The target was phenylalanyl-tRNA synthetase subunit alpha from Flavobacteriaceae.

Target sequence: MKEDIKIPVVEGVYLAAVNAYNEDYRVYDWYAYLINENNYPLETVLVVSKGYDKKDKTSVMRHSLKVLAAKSFAKVELLQPDLLKLNNEFSVSFFAEGKMLHKNFIFKKNTVSNSTAKELPLMQEKGILAD

Starting binder sequence: GRARFVRLLLEYADELQRNAEDPERGRQVRQRFMRRLRELAAEEGGEEGEEFLEIYADQFDDLFFAIMYREEQRRLAEEAAQ

Modelled complex:
Amino acid sequence: MKEDIKIPVVEGVYLAAVNAYNEDYRVYDWYAYLINENNYPLETVLVVSKGYDKKDKTSVMRHSLKVLAAKSFAKVELLQPDLLKLNNEFSVSFFAEGKMLHKNFIFKKNTVSNSTAKELPLMQEKGILAD
Amino acid sequence: GRARFVRLLLEYADELQRNAEDPERGRQVRQRFMRRLRELAAEEGGEEGEEFLEIYADQFDDLFFAIMYREEQRRLAEEAAQ
Repeated sequence: MKEDIKIPVVEGVYLAAVNAYNEDYRVYDWYAYLINENNYPLETVLVVSKGYDKKDKTSVMRHSLKVLAAKSFAKVELLQPDLLKLNNEFSVSFFAEGKMLHKNFIFKKNTVSNSTAKELPLMQEKGILAD
Repeated sequence: GRARFVRLLLEYADELQRNAEDPERGRQVRQRFMRRLRELAAEEGGEEGEEFLEIYADQFDDLFFAIMYREEQRRLAEEAAQ
């Protein structure tokens, strides 16, 4: 029997939805932010996301960062209103301390709202942490 | 479930990194990953199988590009240091 390889636990990495005012268009927009609370950088960060429900699926969205510094955060995607009606799954891969790591995040449909926003790691803004 | 797909991704990402210095070997790793991924999706079946196939195929392709690019940059830096 082949021994199963355990998936390494990724600590200190979070994905959050933050509602921020876009001064250029004078509207509030939801953005996905990747948060690195670790004392080391994340390198070659690859973010792949897709919205879905029982019948509908979006195209795959991609975003990359060369680096996400220790104790920092970055905007990775605009969460358009139509997307918030769907489940939004984010598959995040990166190198950390010489090893390839992966963590999956989900914003469940209809759960991203200002009424459920809470304090976030490292950010002054409140928002919703992905599961 | 999903855990099997993530394990496959990480296993083949490691193998790709070990073979990235040879583009042909890298492409062969990608071909094997895609075959194994399709098999795993068929075993999973249903909507989850199809969903995971699409997600992890796309993720491996992005990873493939990123690793090959990083290897090329490493090689150029070594040549510049000679």

Every structure and outcome here was computed, and nothing was measured at the bench.

The first mutant changed L to G at position 9, in helix 1 of the binder, and ranked worse than the starting design. Neither could be placed on the target with confidence, so no contact explained the difference. Glycine generally destabilizes helices, which may have contributed. The starting design remained the incumbent.

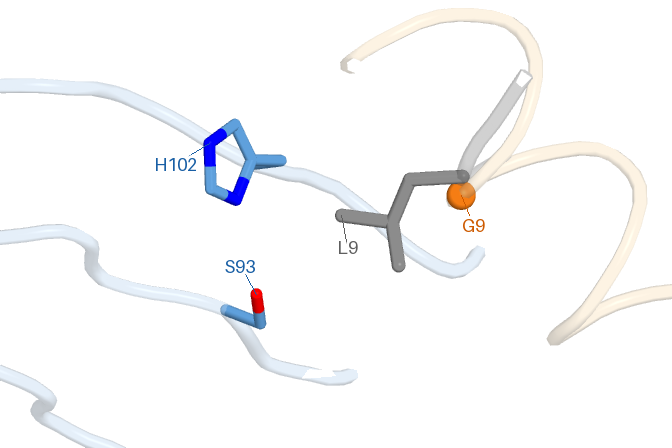
L to G at binder position 9 near target S93 and H102, with the old side chain gray, the new one orange and target residues blue. These views use one predicted model apiece and draw its polar contacts as dashes; only those that persist from model to model count as bonds in the text.

Changing I to T at position 55, in helix 3, gave a far better predicted binder. Where the incumbent had lacked a reliable pose, the mutant docked with T55 hydrogen-bonded to K50, on a strand of the target. Threonine keeps the branched shape of isoleucine but adds a hydroxyl, which probably suited the neighboring lysine better than hydrocarbon did. This mutant became the incumbent, and T55 was carried forward.

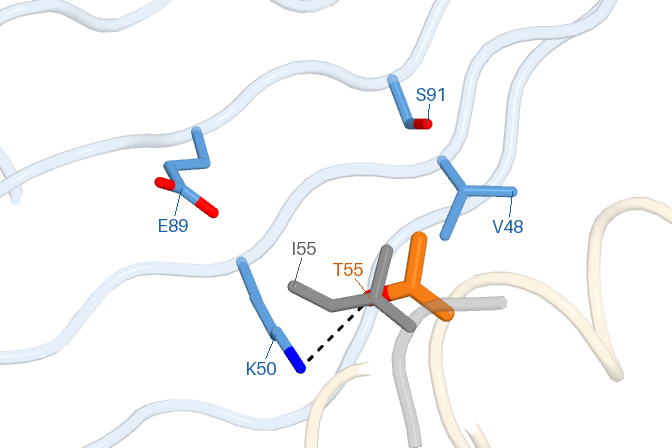
I to T at binder position 55, with target V48, K50, E89 and S91.

A to M at position 66, also in helix 3, was predicted to be severely damaging. The alanine had only grazed target T44 and L46, whereas the methionine lay against T44 and S64. Elsewhere, binder R2 lost its hydrogen bond to target N104, and binder E51 and E54 lost a backbone hydrogen bond and a salt bridge, respectively, to target K50. The longer side chain may have nudged the binder out of position.

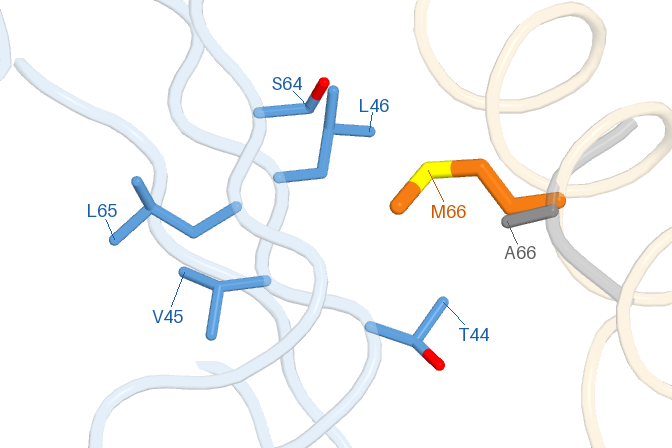
A to M at binder position 66, with target T44, V45, L46, S64 and L65.

The next mutant combined A to S at position 3, Y to M at position 56 and D to E at position 62, and it ranked far worse. In helix 1, S3 brushed target I7 just as alanine had. In helix 3, M56 gave up the tyrosine's hydrogen bond and packing with target H102, while E62 still leaned on target L46 but no longer paired with R62. Binder E51 and E54 also lost links to target K50, and a new salt bridge from binder R70 to target E43 did not compensate. No single mutation could be blamed.

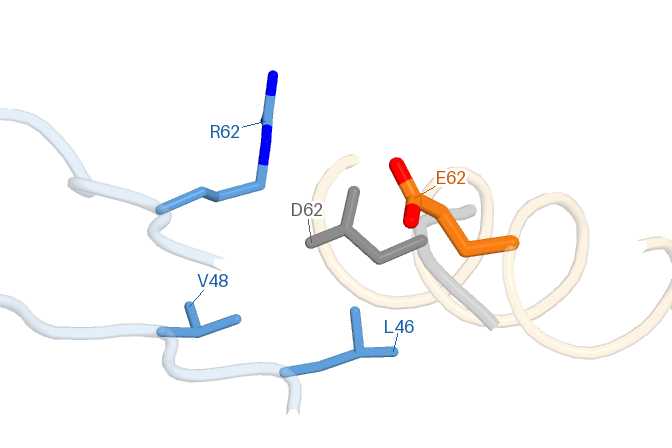
D to E at binder position 62, with target L46, V48 and R62.

With E to Q at position 54, in helix 3, the modelled interaction got weaker. Glutamine packed against target V60 as glutamate had, but the salt bridge to target K50 disappeared. Because the two side chains are nearly the same size, the missing charge was the likely cause. Binder R70 gained a hydrogen bond to target T44, but the incumbent stood.

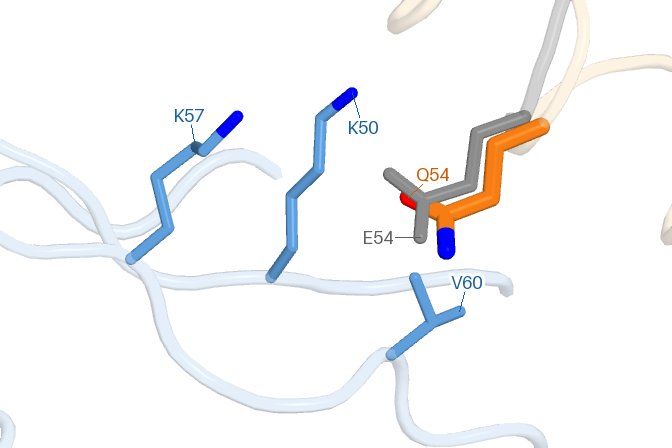
E to Q at binder position 54, with target K50, K57 and V60.

R to D at position 2, E to P at position 51 and D to N at position 62 together made a poorer predicted binder. R2, in helix 1, had formed a salt bridge with target E89 and both bonded to and packed against N104; D2 instead hydrogen-bonded to S91. P51, in helix 3, traded polar links to target K50 and K57 for packing on V60. N62 lost target L46 and R62 and merely skimmed T44. Binder R7 also left target I5, and binder E54 left target K50 and V60. Each mutation had removed a charge pairing, so any of them could have mattered.

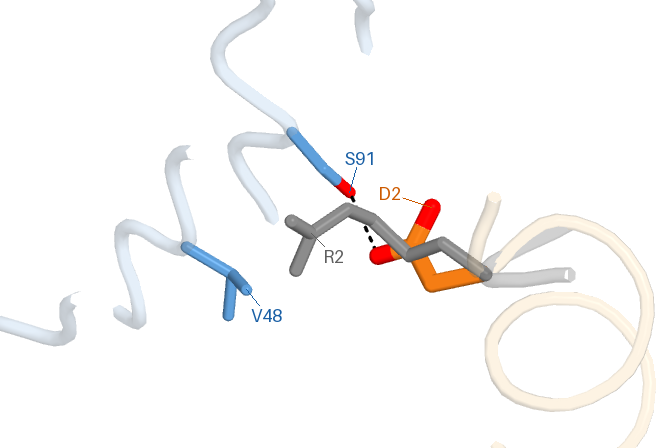
R to D at binder position 2, with target V48 and S91 and the old binder laid onto the new pose.

The mutation D to E at position 61, in helix 3, was predicted to be very harmful. The aspartate had made only slight contact with target R62, yet lengthening it by one methylene left the binder without a dependable pose. The contacts did not explain so large an effect.

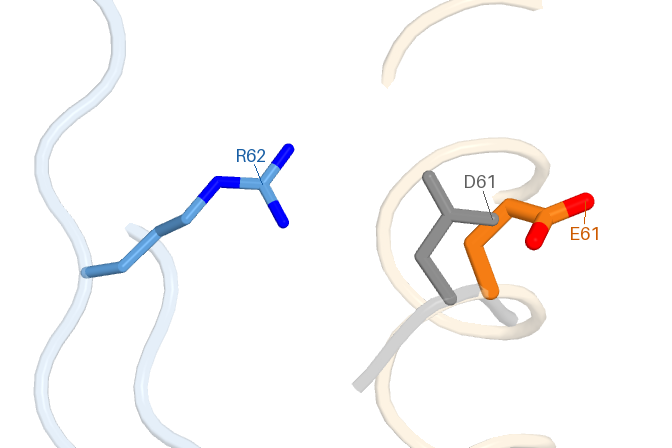
D to E at binder position 61, with target R62.

V to T at position 6, in helix 1, ranked far worse. Threonine occupied the valine's place against target I7 and H102, but binder Y56 lost its hydrogen bond to that histidine, and binder E54 came away from target K50 and V60. Binder R70 picked up a salt bridge to target E43. Since valine and threonine have similar shapes, the result suggested that a hydroxyl was unwelcome in this largely nonpolar spot.

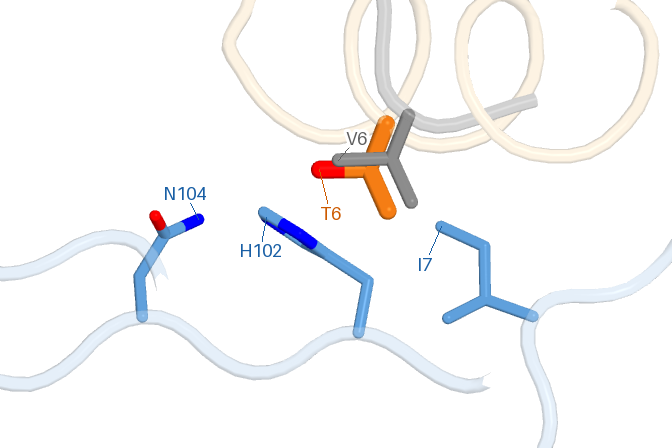
V to T at binder position 6, with target I7, H102 and N104.

Combining L to E at position 10, E to Q at position 54 and R to D at position 70 produced a much poorer predicted binder, with no trustworthy pose. In the incumbent, L10 of helix 1 had nestled against target I7, M100 and L101, and R70 of helix 3 had lain on target F95. Carboxylates would suit those hydrophobic surfaces badly, although neither mutation was tested alone. Q54 had already ranked worse by itself.

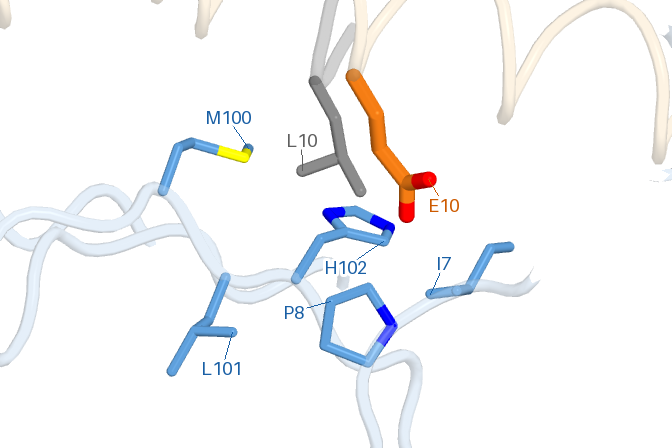
L to E at binder position 10, with target I7, P8, M100, L101 and H102.

When R to Q at position 2 was paired with R to K at position 7, both in helix 1, the modelled interaction got much weaker. Q2 kept a hydrogen bond to target N104 but lost the salt bridge to E89. R7 had packed along target I5 and I7, whereas K7 hardly reached I5. Binder E51 and E54 again lost links to target K50, while binder R70 paired with target E43. One or both arginines probably helped to seat the helix.

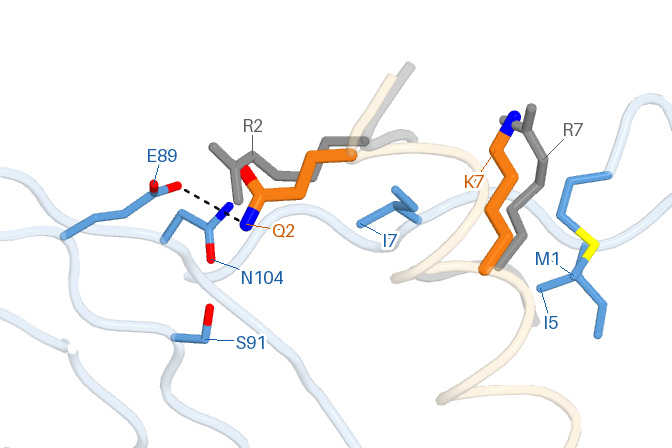
R to Q at binder position 2 and R to K at position 7, with target M1, I5, I7, E89, S91 and N104.

E to A at position 54 was predicted to be highly damaging. Alanine could not form the salt bridge to target K50 and scarcely touched V60. Binder T55 also lost its hydrogen bond to target K50, and binder L10 slipped off target L101, although binder R70 bonded to target T44. Glutamine, which had preserved the packing, had cost less, suggesting that both the charge and the length of glutamate were useful.

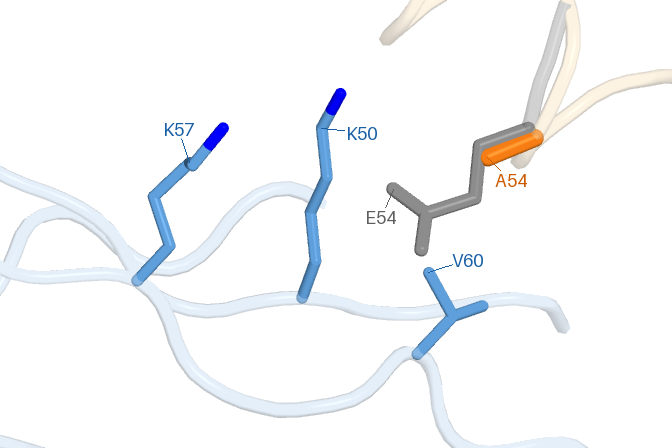
E to A at binder position 54, with target K50, K57 and V60.

A mutant carrying R to E at position 2 and V to H at position 6 ranked far worse and could not be docked convincingly. The first mutation put a negative charge where arginine had paired with target E89. The second put a bulky polar ring where valine had fitted against target I7 and H102. Repulsion and crowding were both plausible, but could not be separated.

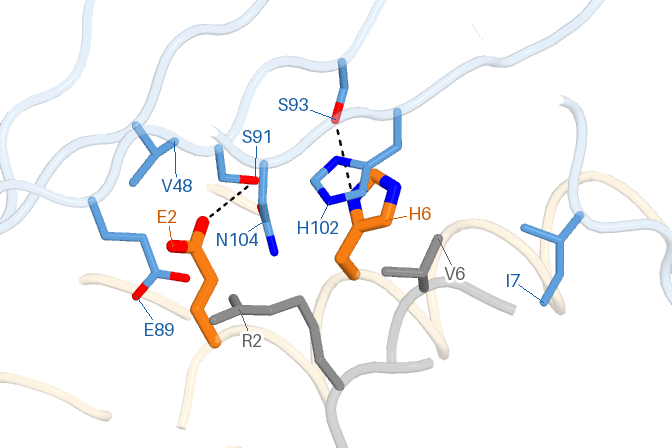
R to E at binder position 2 and V to H at position 6, with target I7, V48, E89, S91, S93, H102 and N104.

L to M at position 9, D to E at position 61 and Y to F at position 69 were jointly predicted to be very harmful. L9 had packed against target M100 and H102, but M9 kept only H102. E61 lost its faint touch on target R62, and position 69, in helix 3, made no lasting contact with either residue in place. Binder R4 gained target I5, while binder R7 lost target I7 and binder Q59 lost a hydrogen bond to the backbone of target L46. E61 had been damaging alone and might have accounted for much of the decline.

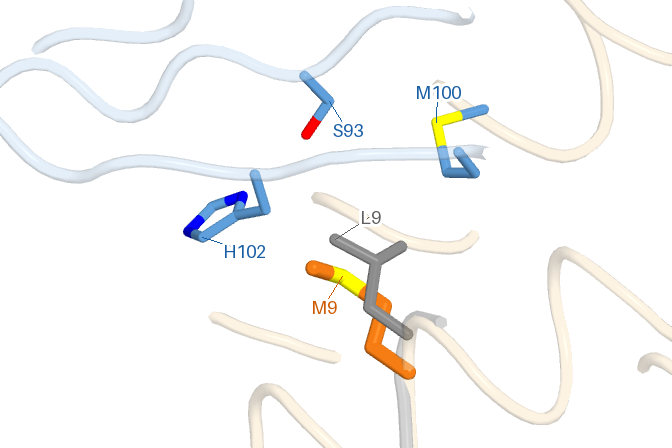
L to M at binder position 9, with target S93, M100 and H102.

L to F at position 9 together with Q to L at position 59 was predicted to be advantageous. F9 kept target M100 and exchanged H102 for S93. In helix 3, Q59 had rested on target V48 and hydrogen-bonded to L46, S91 and S93; L59 abandoned those bonds and packed against L46 and V48. Binder D58 also gained a backbone hydrogen bond with target R62. Nonpolar packing on these strands may have been worth more than the glutamine's bonds, though neither mutation could be credited individually. Both were kept in the new incumbent.

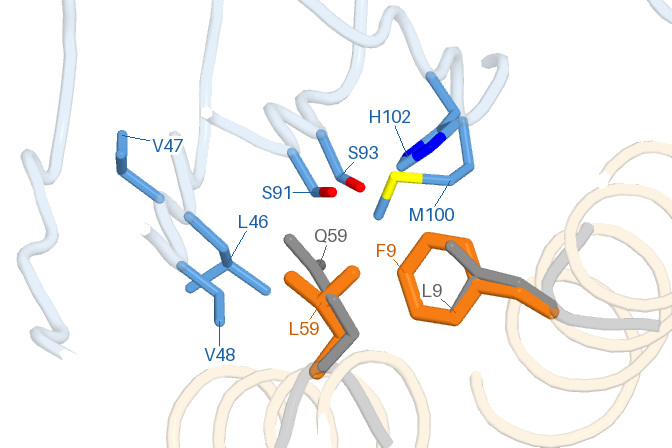
L to F at binder position 9 and Q to L at position 59, with target L46, V47, V48, S91, S93, M100 and H102.

After Y to A at position 56, the modelled interaction was far weaker. The tyrosine had packed against target H102 and hydrogen-bonded to it, while alanine made no persistent contact. The binder seemed to shift: its Q17 reached the backbone of target G98 and its R70 engaged target E43 and F95, but its L10 left target I7, and its E51 and E54 lost links to target K50. Methionine had also failed to hold H102, so the ring and its hydroxyl probably served as an anchor.

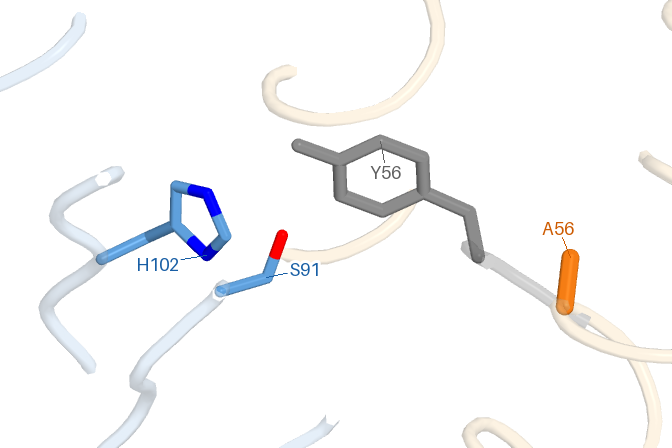
Y to A at binder position 56, with target S91 and H102.

E to D at position 51, D to F at position 58 and Q to E at position 73, all in helix 3, gave a better predicted binder. D51 preserved the backbone hydrogen bond with target K50 and the salt bridge to K57. F58 surrendered the aspartate's salt bridge and backbone hydrogen bond with target R62, but spread across V48, V60 and R62. E73 formed a salt bridge with target K66, where glutamine had made no stable contact. The broader packing, the new charge pair or both may have helped. All three mutations were retained.

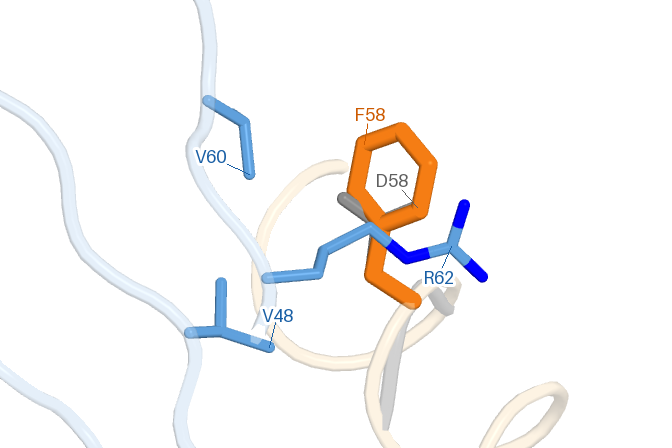
D to F at binder position 58, with target V48, V60 and R62.

That mutant was the best design overall. It carried F9, D51, T55, F58, L59 and E73, ranked far better than the start and had a confidently predicted interface.

Final binder sequence: GRARFVRLFLEYADELQRNAEDPERGRQVRQRFMRRLRELAAEEGGEEGEDFLETYAFLFDDLFFAIMYREEERRLAEEAAQ

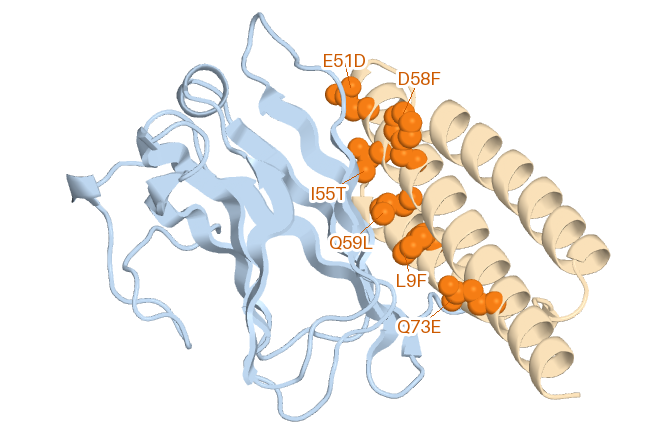
The whole final complex, with the target pale blue, the binder pale orange and the side chains that differ from the start as orange spheres.

The predictions favored a binder that laid two helices across the target's strands, with a nonpolar center. In helix 1, binder V6, F9 and L10 covered target I7, S93 and M100 to H102. In helix 3, binder F58, L59, L63 and I67 covered target L46, V48, V60 and F95. Some of these residues were never varied or changed only in combination, so their individual worth remained uncertain.

Around that center, the models favored matched polar groups. The clearest evidence supported threonine at binder position 55 and glutamate at 54, both engaging target K50, and tyrosine at 56 against target H102. Less directly, it supported acids at binder positions 51, 62 and 73, facing target K57, R62 and K66, and arginines at 2 and 7, facing target E89 and D4.

The predictions disfavored polar residues at binder position 6 and probably 10, loss of the charge at 54 or the ring at 56, and longer side chains at 61 and 66. New contacts made by binder R70 never rescued a mutant that had loosened its hold on target K50.